Antibody variants against a Wolbachia SWIM-type domain-containing protein

A helical tyrosine, touched by both antibody chains, stood at the centre of the site on the target, a SWIM-type domain-containing protein from Wolbachia. All structures and outcomes here were computed predictions, and real binding may differ.

Target sequence: MRLYYKDITGLIKEPYRSRGRDYFDKRKVQIISVNESQAKSKVVGSNVYRVTLKHDGPLLSGTCSCPAFVYYGPCKHMAATGFALVALDRKEYRSSARPDEQTLFERFY

Starting antibody Fv: VH: EVQLVQSGAEVKKPGSSVKVSCKASGGSGGINYYSWVRQAPGQGLEWMGGIVPPFGITNYAQKFQGRVTITADESTSTAYMELSSLRSEDTAVYYCARVNNSNGKNTQSWGQGTLVTVSS VL: NFMLTQPHSVSESPGKTVTISCTRSSGEDIADLVYWYQQRPGSAPTTVIYRGTNRPSGVPDRFSGSIDSSSNSASLTISGLKTEDEADYYCQSLDDSGDTGVFGGGTKLTVL

Predicted starting complex, target first:
């Protein structure tokens, strides 16, 4: 799954996007799986929240297991996952070799 | 429109427990959040906690931590709240509320309330 | 954790406009994390505003919600007041994970 910064800004509005950036900066995101159409993560807050991001046609969509997602829609955990995926993609783009899957899925972003 | 129907009024002795049910009639799909809110006589609304049933994520107000347990049974669309070690100040009407998110559509419903009276 | 502060009571005449404030004591921006509820005497609450500014189906458009980030507050505005609007009004917020929920103390609206 290739994710652009504009997909994150299109899905998650402020202030939740900035708060999600803070989670990413503090390395709260664990990428669990990534394929061509979707990515799954765990985001460590007061609980461990499960995020799924996917392309539904041209747009990014997704869900989170947190109550805020149910109340308010796209949440800081989804934004944090988006930033982690962009960071993962940038590392792969700048490197001549991909990290192995186990190293990838053990890393927090 | 989804209706939330709660179990009937209860009279309890201090030190006992109460378990209130909240059944949603209709409205499957999306992600639900059930919350429990109480209102003592002449007082305002007080949040007790909530649950996201698909994931089992529960959160409780610090005041009730250790005394409240919130559960859900998705097969029957029913949420439960159990409050233990009851005291007279727990006399209140207990409401359930539900928020649903189905593809970005947000709906909200309140139950009719359940009076719990704690008396010696 | 945080508190939500509302005025204890407000009153206004039929046909006029009233605004009920809800101020967050500390922490993160109140943003659109606010729901407003109406509770008539002897009845369960009903939702009149969700996500700060949105009206559920069936709520009259004379009910509106707004956010003032500079004062870290939300407001419920009721225009064209009717006697049926006489009720208690509560604001509620969860934090942006939903780990903690808080209600304001409630505001009794009297329509004279």
């Amino acid at each position: 799954m290739r994710l652009y910064y504009k997909d994150i800004t299109g899905l998650i509005k402020e202030p939740y996007r900035s708060r999600g950036r803070d989670y990413f900066d503090k390395r709260k995101v664990q990428i669990i799986s990534v394929n061509e159409s979707q990515a799954k993560s765990k985001v460590v807050g007061s609980n461990v929240y499960r995020v799924t991001l996917k392309h539904d046609g041209p747009l990014l969509s997704g869900t989170c297991s947190c109550p805020a997602f149910v109340y308010y829609g796209p949440c800081k955990h989804m934004a944090a996952t988006g930033f982690a995926l962009v960071a993962l993609d940038r590392k792969e783009y700048r490197s001549s070799a991909r990290p192995d899957e186990q190293t990838l899925f053990e890393r927090f972003y | 429109e989804v209706q939330l129907v709660q179990s009937g009024a209860e009279v309890k002795k201090p030190g006992s427990s109460v378990k209130v049910s909240c059944k949603a009639s209709g409205g499957s799909g999306g992600i639900n959040y059930y919350s429990w809110v109480r209102q003592a006589p002449g007082q305002g609304l007080e949040w007790m906690g909530g649950i996201v049933p698909p994931f089992g994520i529960t959160n409780y107000a610090q005041k009730f931590q250790g005394r409240v347990t919130i559960t859900a049974d998705e097969s029957t669309s029913t949420a439960y709240m159990e409050l233990s070690s009851l005291r007279s100040e727990d006399t209140a009407v207990y409401y359930c509320a539900r928020v649903n998110n189905s593809n970005g559509k947000n709906t909200q419903s309140w139950g009719q309330g359940t009076l719990v009276t704690v008396s010696s | 954790n945080f508190m939500l502060t509302q005025p204890h009571s407000v009153s206004e005449s039929p046909g006029k406009t009233v605004t009920i404030s809800c101020t967050r004591s500390s922490g993160e921006d109140i943003a659109d994390l606010v729901y407003w509820y109406q509770q008539r005497p002897g009845s369960a609450p009903t939702t009149v505003i969700y996500r700060g500014t949105n009206r559920p189906s069936g709520v009259p458009d004379r009910f509106s919600g707004s956010i003032d980030s500079s004062s870290n507050s939300a407001s419920l505005t009721i225009s064209g007041l009717k006697t049926e609007d006489e009720a208690d009004y509560y604001c509620q917020s969860l934090d942006d994970s939903g780990d903690t929920g808080v209600f304001g103390g409630g505001t009794k609206l009297t329509v004279l």

Antibody residues are marked VH or VL and numbered sequentially along each chain; unmarked residues belong to the target. Each trial modified the reference, the best design up to that point.

1. In VH p.Asn106Ile + VL p.Asp96Ser, the asparagine had hydrogen-bonded to the Val70 and Tyr71 backbone, and the aspartate had formed salt bridges with Arg19 and Lys76. Predicted affinity exceeded that of the starting design, and this variant became the reference. The isoleucine rested against Tyr72, while the serine hydrogen-bonded to Lys76. Added nonpolar contact may have outweighed the lost polar bonds.

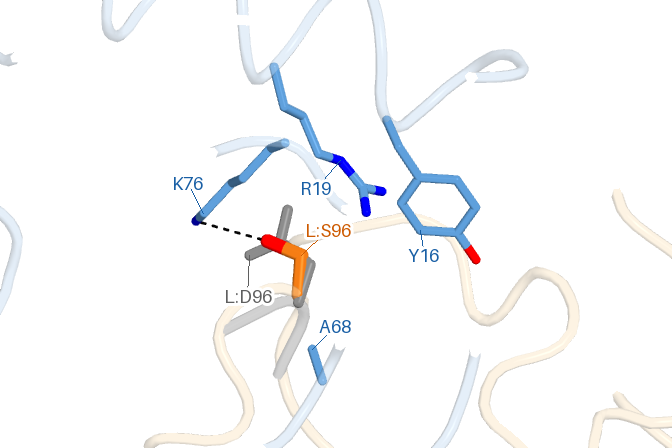
VL p.Asp96Ser, with the old side chain gray, the new one orange, and target Tyr16, Arg19, Ala68 and Lys76 blue. Dashes in these pictures mark polar contacts in a single prediction; the text counts only contacts that most of the models share.

2. VH p.Asn101Leu + VH p.Gln108Asn + VL p.Glu28Asp replaced, respectively, a hydrogen-bond partner of the Phe69 backbone, a residue grazing Tyr71 and a salt-bridge partner of Arg19. The set was a heavy loser for predicted binding. The salt bridge survived, but leucine could not supply the hydrogen bond, and packing on Thr63, Asn47 and Tyr72 diminished elsewhere. These losses probably contributed together.

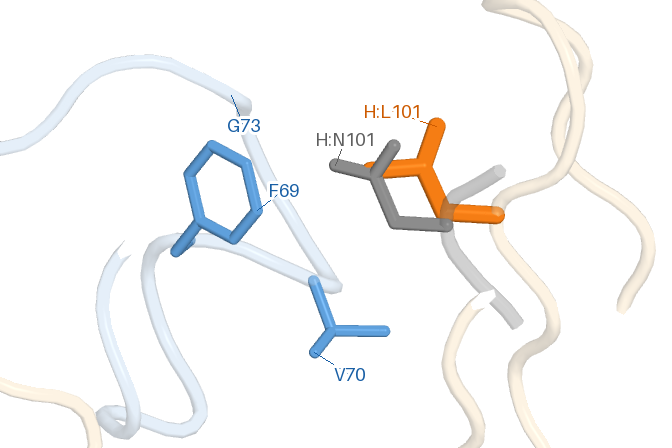
VH p.Asn101Leu beside target Phe69, Val70 and Gly73.

3. Before VL p.Tyr35Ser + VL p.Arg51Glu + VL p.Asp99Tyr, the tyrosine had hydrogen-bonded to the Tyr71 backbone, the arginine had touched Tyr72, and the aspartate had bonded to Ser46 and Tyr49. With these substitutions, the modelled complex weakened greatly. No reliable binding arrangement emerged, so contacts could not identify the cause.

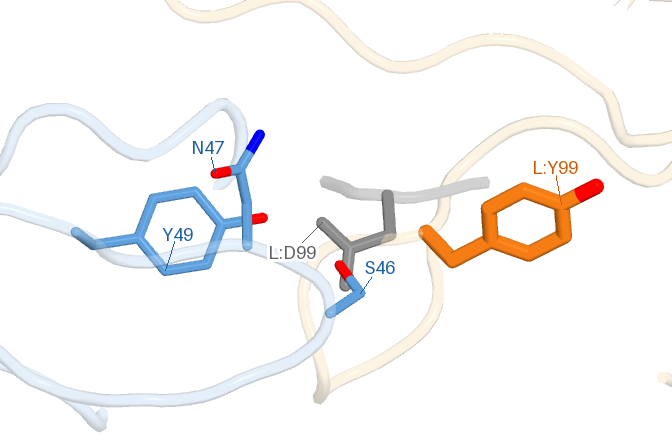
VL p.Asp99Tyr with target Ser46, Asn47 and Tyr49.

4. In VL p.Asp32Gly + VL p.Ser97Val, the aspartate had hydrogen-bonded to Tyr16, and the serine to Ala68, Lys76 and His77. Expected binding was on par with the reference, which was retained. Neither new residue held steady contact, but gains elsewhere at Asn47, Ser65 and Ala68 may have compensated.

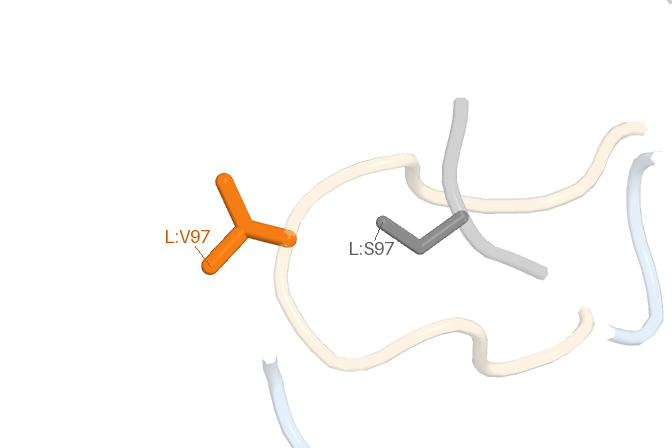
VL p.Ser97Val, with the old binder superimposed on the new pose and no target residue near enough to draw.

5. VL p.Leu33Gln changed a CDR-L1 leucine lying against Tyr16 and Tyr72. Predicted affinity surpassed that of the reference, and the substitution was carried forward. Glutamine kept both contacts, hydrogen-bonded to Tyr16 and bonded through its backbone to Tyr72. A longer, more flexible side chain probably settled better between the rings, perhaps helped by its polar tip.

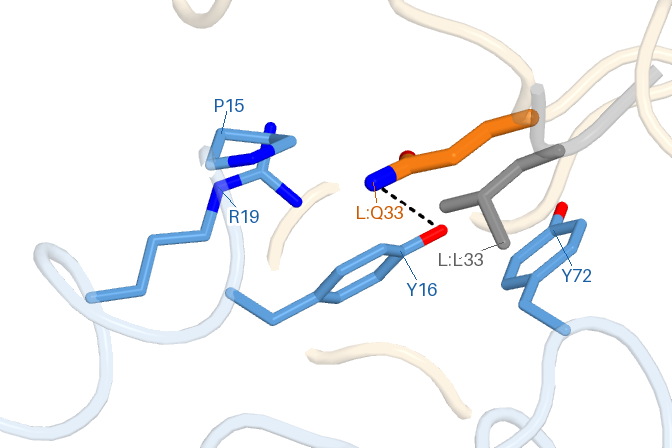
VL p.Leu33Gln among target Pro15, Tyr16, Arg19 and Tyr72.

6. VH p.Gln108Phe + VL p.Glu28Asp altered the glutamine grazing Tyr71 and the glutamate paired with Arg19. The pair was a loser for predicted binding. Phenylalanine found no steady partner, and aspartate scarcely reached Arg19. The shorter acid may have held the salt bridge less reliably, although its effect was not isolated.

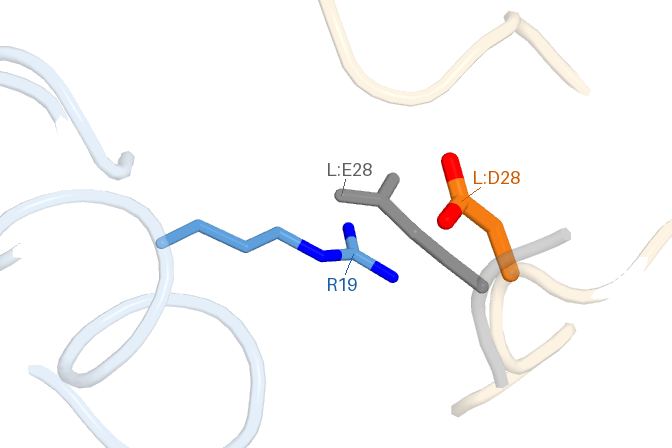
VL p.Glu28Asp near target Arg19.

7. VH p.Ile57Tyr replaced a CDR-H2 residue touching Asn47, Tyr49 and Ser65. With this substitution, the modelled complex remained about as stable, and the reference stood. Tyrosine hydrogen-bonded to Asn47 and exchanged contact with Ser65 for Pro67, apparently an even trade.

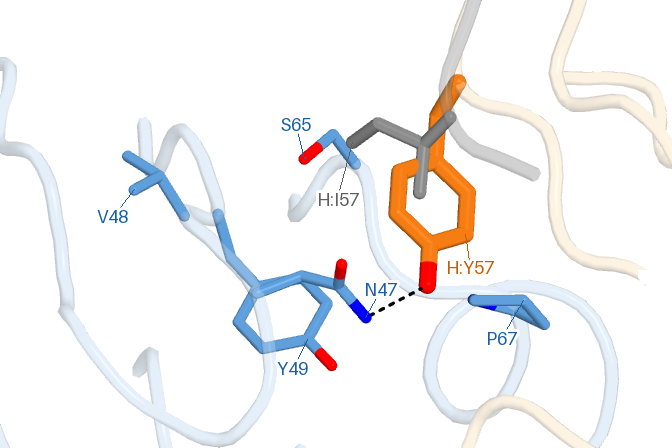
VH p.Ile57Tyr beside target Asn47, Tyr49, Ser65 and Pro67.

8. In VH p.Asn32Tyr + VL p.Ser97Arg, the asparagine had only brushed Val70, and the serine Ser46 and Lys76. Binding was expected to match the reference, which stayed unchanged. Both larger side chains remained marginal contacts, suggesting that their bulk lay mostly outside the interface.

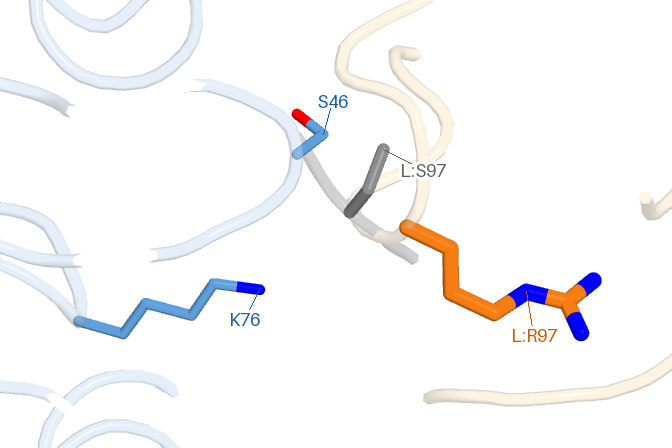
VL p.Ser97Arg near target Ser46 and Lys76.

9. VH p.Asn32Leu + VH p.Tyr33Phe + VH p.Phe55His changed the asparagine near Val70, a tyrosine covering Pro67, Val70 and Tyr71, and a phenylalanine against Ser65. Computed affinity trailed that of the reference. The replacements kept those contacts, and histidine also reached Arg50, but VH Val52 lost Pro67 and VH Ile57 lost Ser65. Looser neighbouring packing was a possible cause.

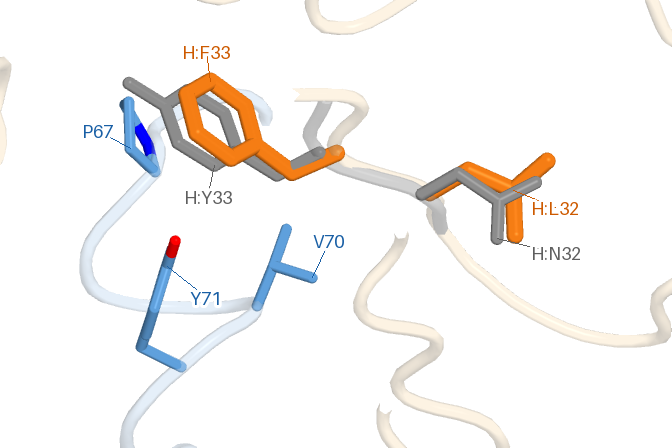
VH p.Asn32Leu + VH p.Tyr33Phe with target Pro67, Val70 and Tyr71.

10. VH p.Asn100Arg + VL p.Gln33Met replaced an asparagine skimming Val70 and the glutamine between Tyr16 and Tyr72. The pair was neutral for predicted binding and was not kept. Arginine stayed peripheral, while methionine preserved the packing and the backbone bond to Tyr72. The hydrogen bond to Tyr16 thus seemed dispensable, though new bonds to Lys76 may have masked its loss.

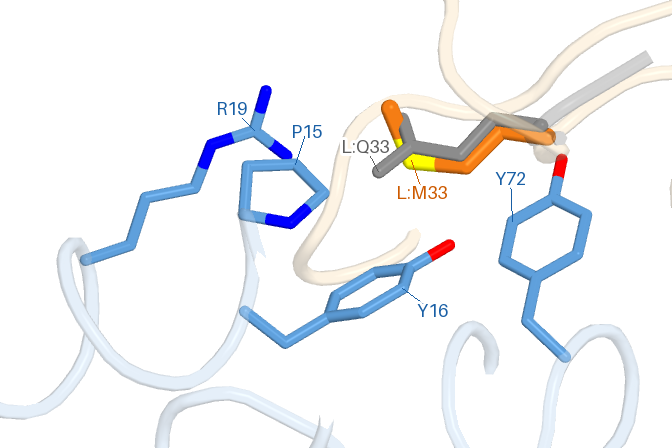
VL p.Gln33Met among target Pro15, Tyr16, Arg19 and Tyr72.

11. VL p.Ser96Asp returned aspartate to a CDR-L3 position whose backbone bonded to Lys76. After this substitution, the modelled complex held much as before, and the reference stood. Aspartate made only the same backbone bond, so its charge apparently went unused.

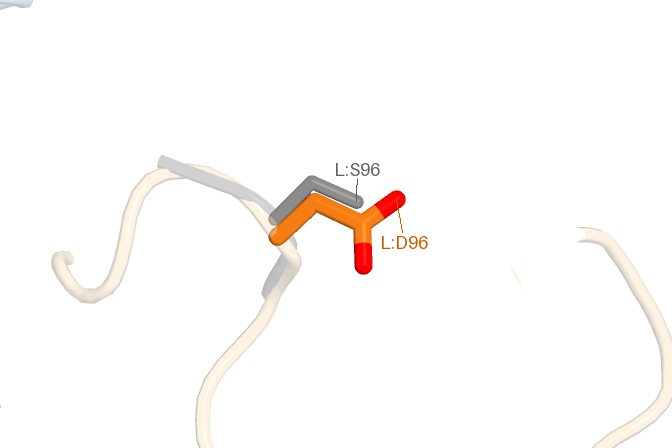
VL p.Ser96Asp, with no target residue near enough to draw.

12. In VH p.Pro54Ser + VL p.Ser96Asp + VL p.Gly98Ile, the proline had lacked steady contact, while the serine and glycine had bonded through their backbones to Lys76 and Ala68, respectively. Binding was expected to be stronger, and this variant became the reference. VL Asp96 now formed salt bridges with Arg19 and Lys76, VL Ile98 grazed Ser46, and VH Ser54 had no steady partner. Because aspartate alone had been neutral, an accompanying substitution may have positioned its charge more favourably.

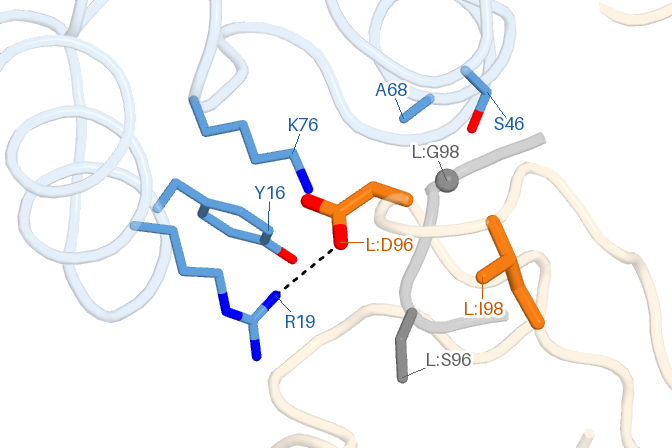
VL p.Ser96Asp + VL p.Gly98Ile with target Tyr16, Arg19, Ser46, Ala68 and Lys76, the old binder superimposed on the new pose.

13. VH p.Tyr33Ile + VL p.Tyr35Leu replaced two rings touching Tyr71, the VL tyrosine also hydrogen-bonding to its backbone. Predicted affinity fell below that of the reference. Both aliphatic residues kept their packing partners, but the hydrogen bond vanished and VH Val52 lost Pro67. Nonpolar contact alone probably could not replace the tyrosines' shape and polarity.

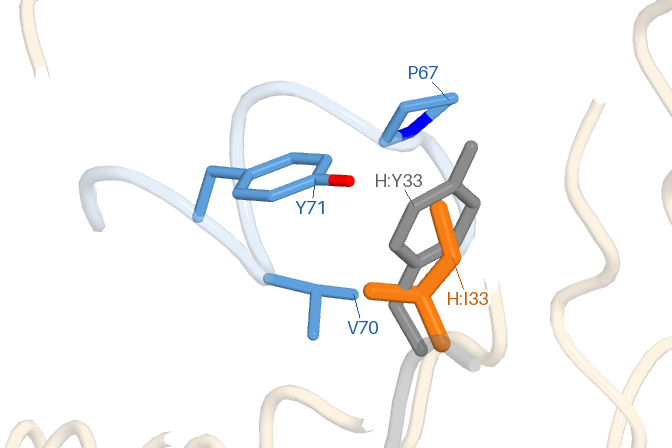
VH p.Tyr33Ile against target Pro67, Val70 and Tyr71.

14. In VH p.Phe55Met + VL p.Arg51Lys, the phenylalanine had touched Arg50 and Ser65, and the arginine had bonded to the Tyr72 backbone near the like-charged Lys13. The pair was neutral for predicted binding and was not adopted. Methionine kept only Ser65, while lysine preserved the Tyr72 contacts without crowding Lys13. Reduced repulsion may have balanced the lost packing.

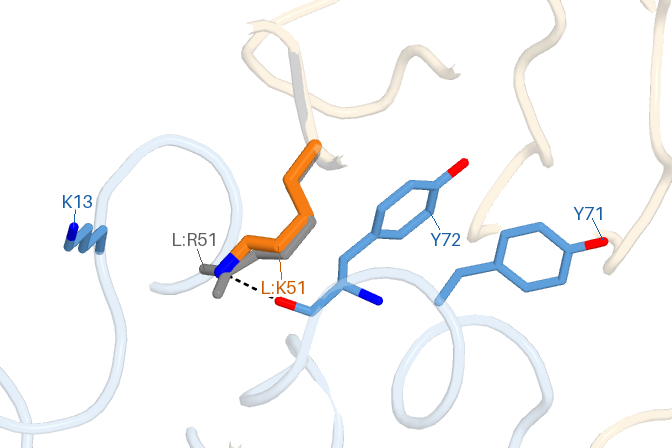
VL p.Arg51Lys with target Lys13, Tyr71 and Tyr72.

The best design came from trial 12 and was predicted to bind far better than the start. It carried VH p.Pro54Ser + VH p.Asn106Ile + VL p.Leu33Gln + VL p.Gly98Ile, with VL Asp96 restored.

Final sequence: VH: EVQLVQSGAEVKKPGSSVKVSCKASGGSGGINYYSWVRQAPGQGLEWMGGIVPSFGITNYAQKFQGRVTITADESTSTAYMELSSLRSEDTAVYYCARVNNSNGKITQSWGQGTLVTVSS VL: NFMLTQPHSVSESPGKTVTISCTRSSGEDIADQVYWYQQRPGSAPTTVIYRGTNRPSGVPDRFSGSIDSSSNSASLTISGLKTEDEADYYCQSLDDSIDTGVFGGGTKLTVL

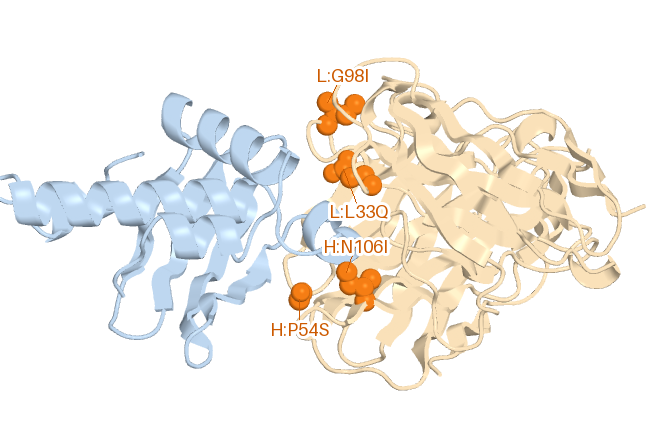
The final complex, with the target pale blue, the binder pale orange and side chains differing from the start as orange spheres.

Overall, the predictions favoured enclosing the target's Pro67 to Tyr72 stretch with nonpolar side chains (VH Ile31, VH Val99 and VH Ile106), an aromatic ring (VH Tyr33) and hydrogen-bond partners for its backbone (VH Asn101 and VL Tyr35). Between Tyr16 and Tyr72 they preferred a long, flexible residue at VL 33, either glutamine or methionine. The basic patch of Arg19 and Lys76 suited acids placed within reach, namely VL Glu28 and VL Asp96. VH 57 and VL 97 tolerated change.

The predictions disfavoured variants that shortened VL Glu28 while altering VH Gln108, removed the hydrogen bonds of VH Asn101 or VL Tyr35, or replaced VH Tyr33. Each of these cautions rested on substitutions tested in combination.